Researcher: The target is an Fe2+/Zn2+ uptake regulation protein from Bacillota, possibly a single domain of it.

Target sequence: MRKEMIIQRLKERGCRITKQRLLLLDIILEEDCCCCKEIYYKASKKDQNIGPATVYRMINTLEEIGAITRRSTFTVNLPPEEEKTAV

Starting minibinder, 83 residues: NDESVEEVLAEIKRNGMSKEDYIRLRGMLYRLMVSLGVYSESQREREVIQWLAVAHYYYRKGLSDKEIKEIMRDELIWTKENQ

The predicted pose of the binder on its target:
């Protein structure tokens, strides 16, 4: 159900639904990946022809439609004080 | 690979990377790939453009050249080691 809703939003924005993009969507929804590199690694094992442009353009599109949110953890300057995002 | 060089370049131009930023980031990425030994002479432009799409993603997020370079170094090393 969620996958089909995302596919519909992609189509509404004029995005082509390719085999590689469907593979990426499955990995993102099923594998609970923490970063773009993990998504690319898993995708490349399933389709050796998939390149980094395909992966990152898909991630960007999914972020634009609100289907996913990517967190980047470049630095940890302080210990986490609100790790649960409680009010 | 269903992403052609032409498609990637067209998207970068549509999404607001200035010509000056494009030249600078492409040159930085090329030198980085050569220094890391992930450079293929026979597919040089294709590989640089593939990874430029990655750098463009971070450029749109507003990261500095230094931040982009550090991320690209880590991703290229990781990719080389895991392929």
């Amino acid at each position: 159900m969620r996958k089909e809703m995302i596919i519909q939003r992609l189509k509404e924005r004029g995005c082509r639904i390719t085999k590689q993009r469907l593979l990426l969507l499955d990995i993102i929804l099923e594998e609970d990946c923490c970063c773009c590199k993990e998504i690319y690694y898993k995708a490349s094992k399933k389709d050796q022809n998939i390149g980094p442009a395909t992966v990152y353009r898909m991630i960007n599109t999914l972020e634009e439609i609100g289907a996913i949110t990517r967190r980047s953890t470049f630095t940890v300057n302080l210990p986490p004080e609100e790790e649960k995002t409680a009010v | 690979n269903d992403e052609s060089v032409e498609e990637v370049l067209a998207e970068i131009k549509r999404n607001g990377m200035s010509k000056e930023d494009y030249i600078r980031l492409r040159g930085m990425l090329y030198r980085l790939m050569v220094s890391l030994g992930v450079y293929s002479e026979s597919q040089r432009e294709r590989e640089v453009i593939q990874w430029l799409a990655v750098a463009h993603y971070y450029y749109r997020k507003g990261l500095s050249d230094k931040e982009i370079k550090e991320i690209m170094r880590d991703e290229l090393i990781w990719t080389k080691e895991n392929q």

How does it sit?

Modeller: All structures and outcomes here are computed, with no affinity measured. The binder's helix 3 lies across the target's P52, A53, Y56 and N60, and reaches E63 and E64. Its N-terminal loop and helix 1 bring acidic side chains to the target's R21 and R57, while its helix 4 meets the target's K37, Y41 and Y56. Each step is made on, and compared with, the best design so far, the incumbent.

Researcher: S40P: keep or toss, binding-wise?

Modeller: Keep; predicted binding improves. This binder loop position has no steady target contact as serine or proline, and the binder's Y57 loses a hydrogen bond to the target's R70, so the contacts don't explain the gain. Proline may stiffen the loop. S40P joins the incumbent.

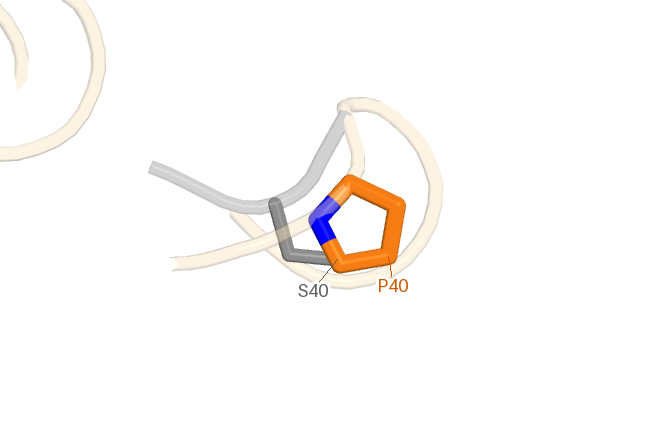
S40P, with no target residue near enough to draw; close-ups show the old side chain in gray, the new in orange and target residues in blue. Each close-up shows one of several predicted models, with close polar atoms joined by dashes; the text counts only contacts that most of the models share.

Researcher: Does Y57W render the binder less effective at binding the target?

Modeller: Yes, less effective in the prediction, so tyrosine stays. From helix 3, the binder's Y57 rests against the target's C36, Y56, I59, N60 and E63, and hydrogen-bonds to E63. The variant has no reliable placement. Tryptophan's larger ring may fit poorly and hold its hydrogen-bond donor in the wrong place.

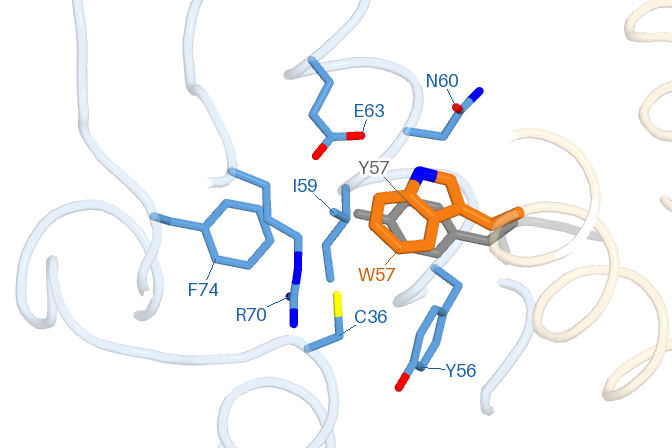
Y57W laid onto the earlier pose, with target residues including Y56, N60 and E63.

Researcher: What do M33F and T79V together do to the binder's affinity for the target?

Modeller: They raise the predicted affinity, and both are carried forward. Binder position 33, in helix 2, has no lasting target contact either way, and position 79, in helix 4, only grazes the target's Y40 before and after. The binder's R14 also comes near the target's like-charged R57. None of this explains the gain, and neither mutation can be credited alone.

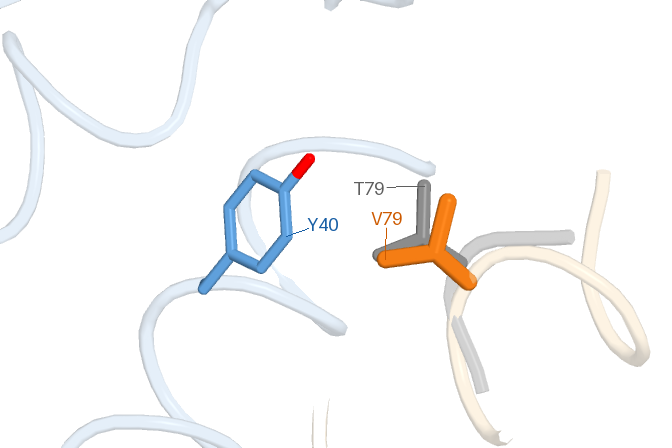
T79V beside the target's Y40.

Researcher: Can you tell me whether S35E improves or worsens binding?

Modeller: It worsens predicted binding greatly, and is dropped. The binder's S35, in helix 2, makes no steady contact with the target, yet the glutamate variant yields no dependable complex. The contacts offer no reason, though a longer, charged side chain might disturb the binder's own fold.

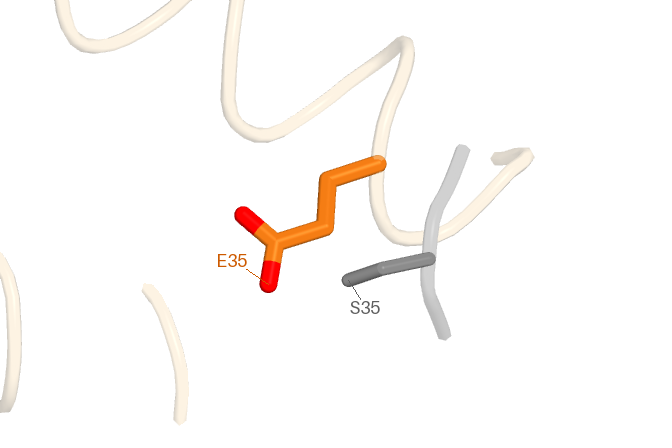
S35E, with no target residue close enough to show.

Researcher: Explain what V8I does to binding.

Modeller: It leaves predicted binding about the same, so valine stays. The binder's V8, in helix 1, brushes the target's A53 and R57. Isoleucine's extra carbon settles against that A53, and the binder's R14 no longer sits close to the target's R57. Both sound helpful, but bring no clear gain.

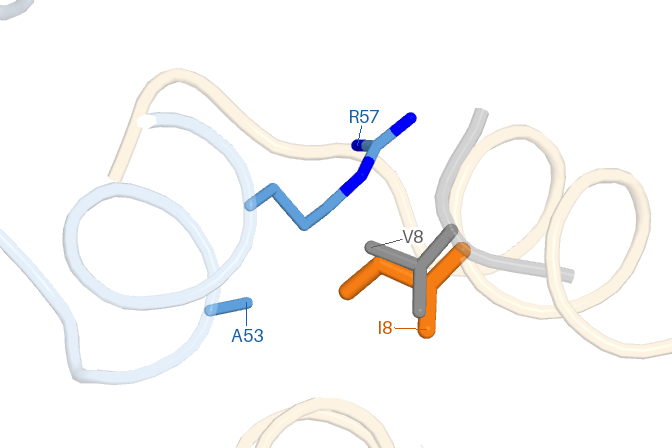
V8I with the target's A53 and R57.

Researcher: Predict the outcome of E3L on complex formation.

Modeller: Complex formation is predicted to be strongly disfavoured, and we retain glutamate. In the N-terminal loop, the binder's E3 forms salt bridges with the target's R21 and R57 and lies against its A53 and T54. The leucine variant cannot be placed with confidence. Leucine offers packing but no charge, so pairing with those arginines probably matters.

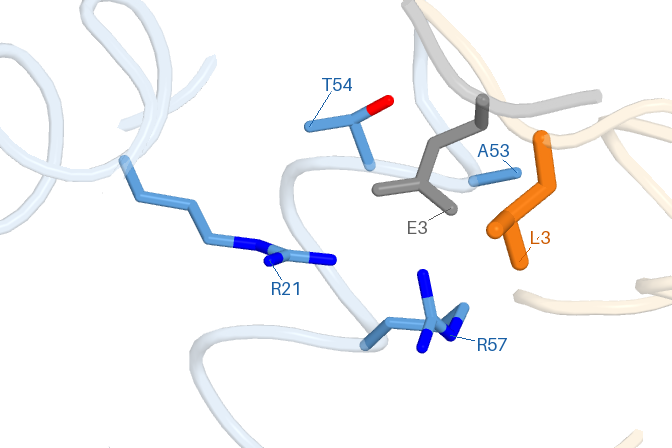
E3L among the target's R21, A53, T54 and R57.

Researcher: Y57K: keep or toss?

Modeller: Toss; predicted binding is far worse, with no trustworthy pose. Lysine could in principle pair with the target's E63, the tyrosine's hydrogen-bond partner. But a thin, flexible chain probably cannot replace the ring's broad contact with the target's Y56, I59 and N60.

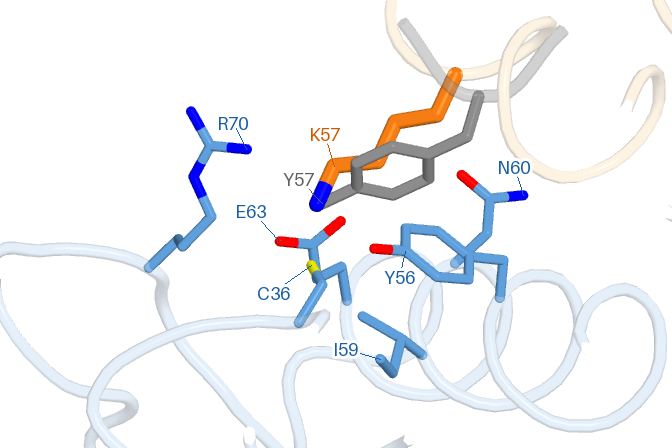
Y57K laid onto the earlier pose, near the target's Y56, I59, N60 and E63.

Researcher: Does Y57F make the binder less effective?

Modeller: Yes, far less effective as modelled, so it is set aside. Phenylalanine retains the ring and removes only the hydroxyl that bonds to the target's E63, yet no convincing complex emerges. With the tryptophan and lysine results, this suggests the site wants both a ring and a well-placed donor.

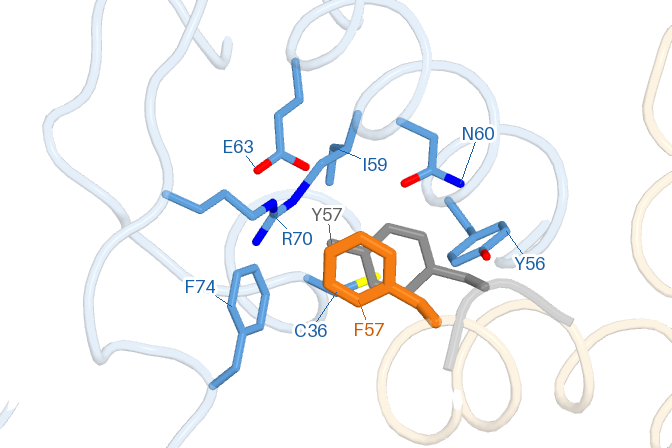
Y57F with surrounding target residues, including Y56, E63 and R70.

Researcher: What does Q50F do to affinity?

Modeller: It lowers the predicted affinity sharply and is discarded. The binder's Q50, in helix 3, leans on the target's P52 and hydrogen-bonds to the backbone of its A53. The variant's placement is uncertain. Phenylalanine's side chain cannot make that bond, and may be too bulky so near the target's backbone.

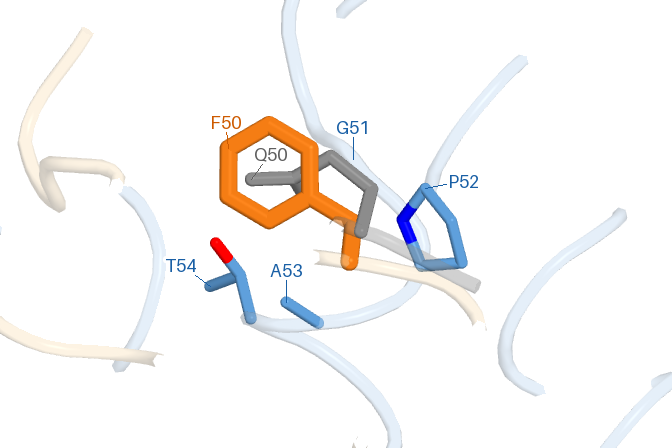
Q50F laid onto the earlier pose, by the target's G51, P52, A53 and T54.

Researcher: Does V54R improve or worsen binding?

Modeller: It worsens it greatly in the prediction, so valine remains. The binder's V54, in helix 3, nestles against the target's P52 and Y56, a nonpolar surface suited to a compact hydrocarbon side chain. Arginine gives no reliable pose, plausibly because it forces length and charge into that space.

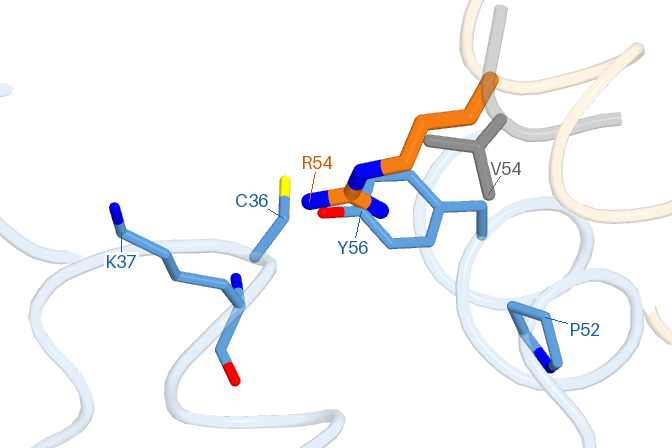
V54R laid onto the earlier pose, with the target's C36, K37, P52 and Y56.

Researcher: Explain what D74E and E81K do together.

Modeller: They severely impair predicted binding, and neither is kept. Both are in the binder's helix 4, where the original residues have no steady target contact, and the variant has no dependable placement. One mutation lengthens an acid and the other reverses a charge, but the contacts explain nothing and the blame cannot be divided.

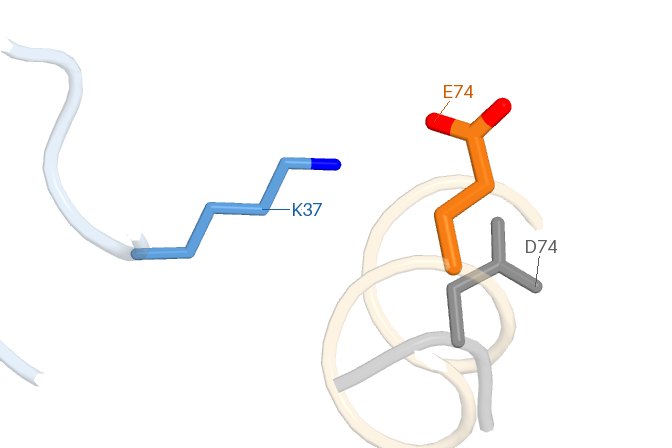
D74E near the target's K37.

Researcher: How does R60I bear on complex formation?

Modeller: The complex is predicted to be strongly disfavoured, so arginine stays. The binder's R60, in helix 3, forms a salt bridge with the target's E64. Isoleucine is short and uncharged, and its variant finds no convincing pose. That acidic part of the target seems to need a positive partner.

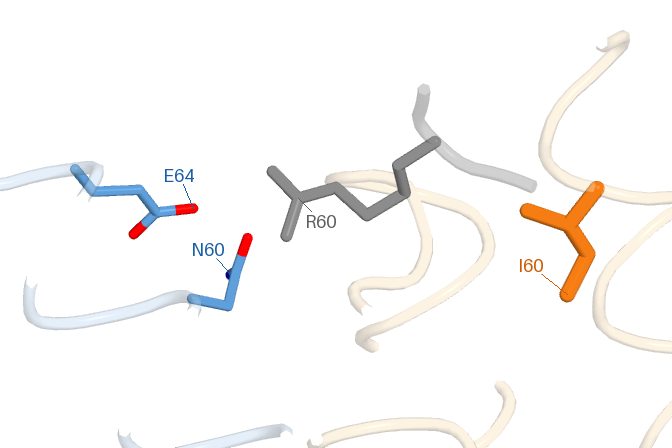
R60I laid onto the earlier pose, beside the target's N60 and E64.

Researcher: Y57R: keep or toss, for binding?

Modeller: Toss; predicted binding worsens. Arginine forms salt bridges with the target's E63 and E64 and hydrogen-bonds to its N60, but gives up tyrosine's packing on C36, Y56 and I59. The pose shifts: the binder's D2, E11 and Q50 gain polar contacts, while its E3 and E11 stop packing against the target's R57. The added charge pairs apparently don't make up for the ring's fit.

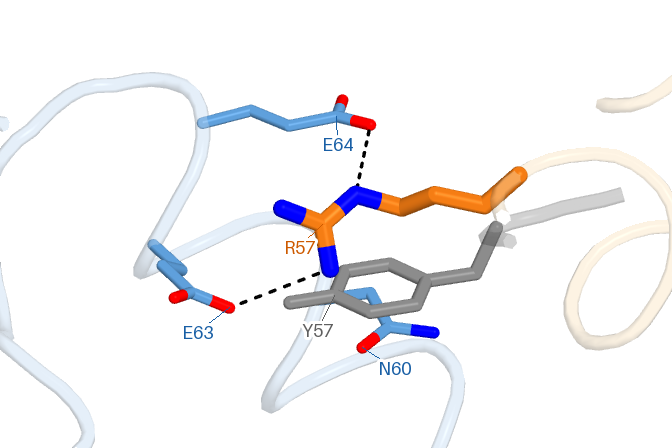
Y57R with the old binder laid onto the new pose, showing the target's N60, E63 and E64.

Researcher: Does K61Q leave the binder less effective?

Modeller: Yes, it is predicted to be less effective, and lysine stays. The binder's K61, in helix 3, forms a salt bridge with the target's E63. Neutral glutamine rests against the target's R70 instead, which appears to be a poor exchange for the charge pair.

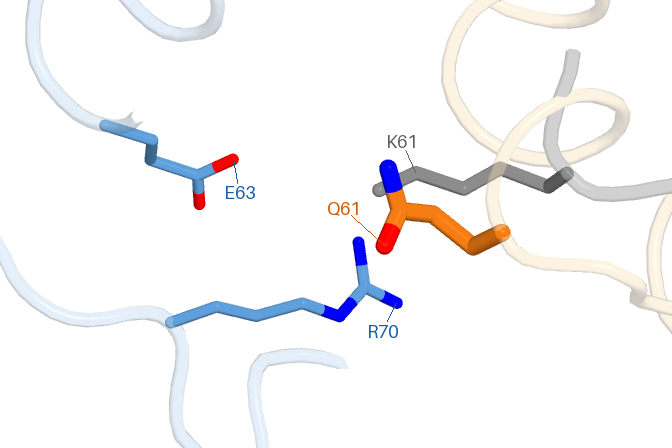
K61Q with the target's E63 and R70.

Researcher: What do D2E and D74E do to affinity?

Modeller: Together they lower the predicted affinity, and neither goes forward. In the binder's N-terminal loop, E2 still touches the target's Q20 but lacks D2's backbone hydrogen bond to it. E74 gains a salt bridge with the target's K37, while the binder's Q50 loses its hold on the target's P52 and A53. The losses may outweigh the new bridge, though we can't assign them to either mutation.

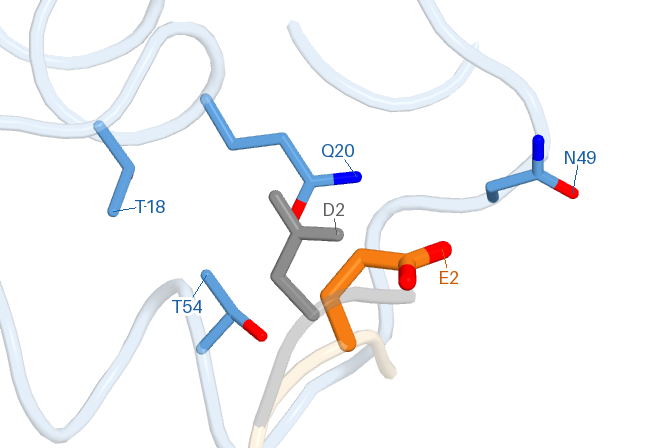
D2E among the target's T18, Q20, N49 and T54.

Researcher: Can you tell me whether E7A improves or worsens binding?

Modeller: It worsens predicted binding greatly, so glutamate is retained. The binder's E7, in helix 1, forms a salt bridge with R16 in a target loop. Alanine has neither the reach nor the charge for that, and the variant has no trustworthy placement. This looks like another arginine that needs an acid opposite.

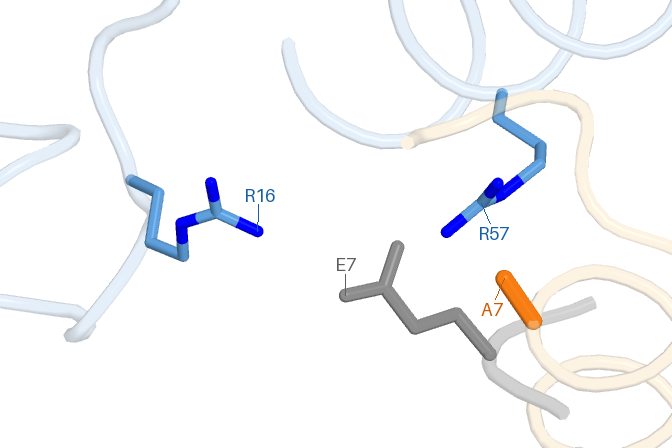
E7A with the target's R16 and R57.

Researcher: Explain what N1L and A53Q do to binding.

Modeller: They badly impair modelled binding, and both are dropped. The binder's N1, at the tip of its N-terminal loop, skims the target's Q20, N49, I50 and G51. Its A53, in helix 3, sits against the target's own A53. No reliable complex emerges. Glutamine could crowd that close contact, or leucine could suit the largely polar surroundings poorly; this step can't separate them.

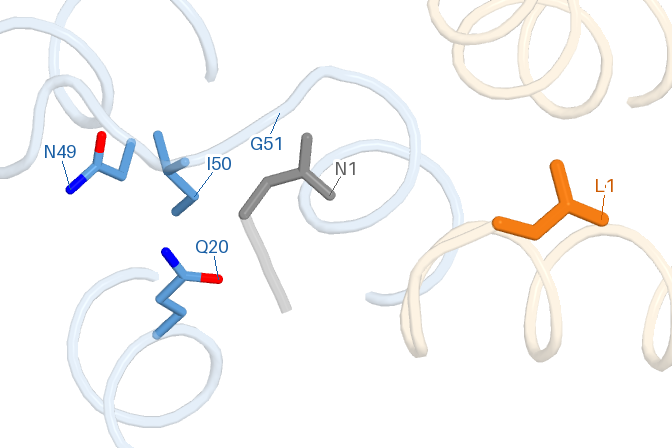
N1L laid onto the earlier pose, near the target's Q20, N49, I50 and G51.

Researcher: Predict the outcome of V8I with D74E on complex formation.

Modeller: It is predicted to be disfavoured, so the incumbent stands. The binder's I8 again meets the target's A53, and E74 again pairs with the target's K37, but the binder's Y57 stops packing on the target's C36 and E63. Since V8I alone is about neutral, D74E is the likelier cause, despite its salt bridge.

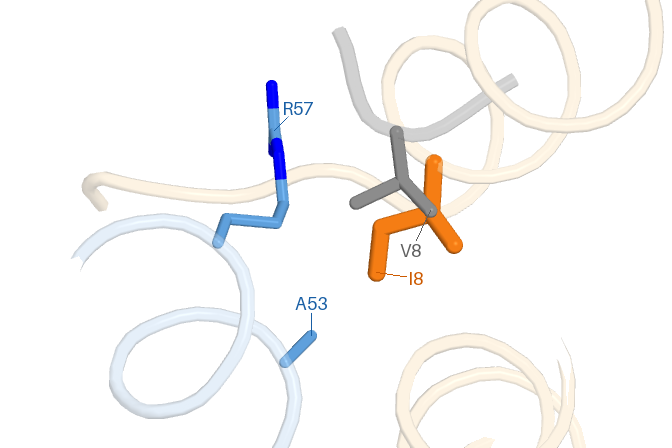
V8I next to the target's A53 and R57.

Researcher: E75I: keep or toss, binding-wise?

Modeller: Keep; predicted binding improves greatly, making this the new incumbent. In helix 4, the binder's E75 lies against the target's K37 and hydrogen-bonds to its Y56. Isoleucine packs on that Y56 instead, and the pose shifts. The binder's V8 now packs on the target's R57, and Q50 leaves the target's P52 and hydrogen-bonds to that arginine. The binder's E11 stops packing on the arginine, and its like-charged R14 is no longer close to it. A hydrophobic neighbour probably suits the tyrosine ring better than an acid, though the rearrangement may contribute too.

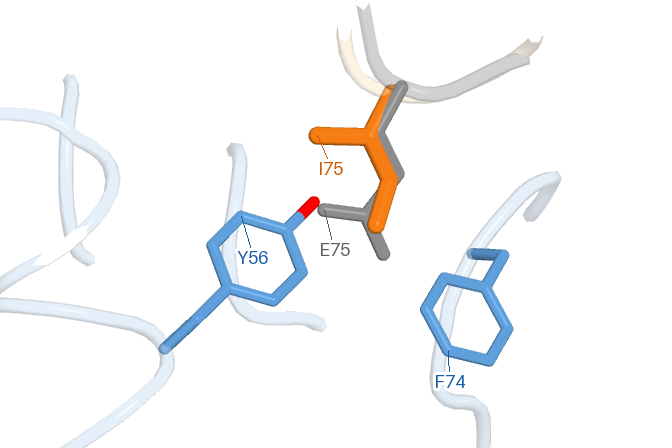
E75I with the old binder laid onto the new pose, showing the target's Y56 and F74.

Researcher: Which design comes out best overall?

Modeller: The one carrying M33F, S40P, E75I and T79V. It has a confidently modelled interface and is predicted to bind far better than the start.

Final sequence: NDESVEEVLAEIKRNGMSKEDYIRLRGMLYRLFVSLGVYPESQREREVIQWLAVAHYYYRKGLSDKEIKEIMRDILIWVKENQ

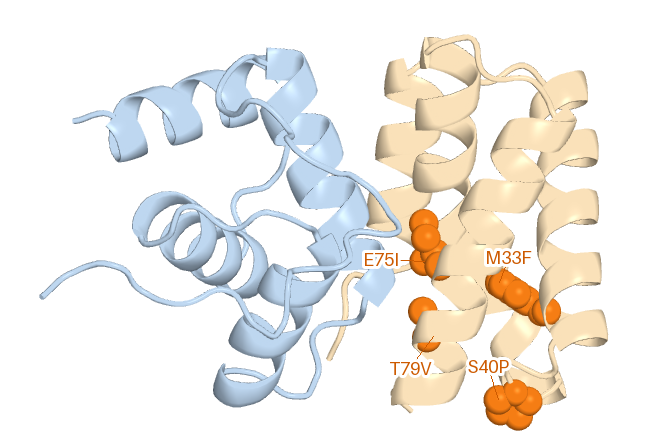
The whole final complex, with the target in pale blue, the binder in pale orange and side chains that differ from the start as orange spheres.

Researcher: So what does this target want from a binder?

Modeller: The predictions favour a hydrophobic centre with matched charges on either side. The target's P52 and Y56 form that centre, covered in the final design by the binder's W51, V54, I75, W78 and V79. Compact nonpolar side chains suit positions 54 and 75.

On the basic side, the predictions favour acids at binder position 3, facing the target's R21 and R57, and at position 7, facing its R16. The binder's Q50 supplies hydrogen bonds to the target's R57. On the acidic side, they favour the binder's R60 opposite the target's E64, lysine over glutamine at binder position 61, and tyrosine at 57, whose ring packs while its hydroxyl reaches the target's E63.

They argue against neutralising those charges, replacing that tyrosine, or putting phenylalanine at 50 or arginine at 54. Nor is an extra salt bridge enough: variants with Y57R or D74E gain them and are still predicted to bind worse. Positions away from the interface deserve care too, since S40P helps and S35E hurts predicted binding, although neither S40 nor S35 steadily touches the target.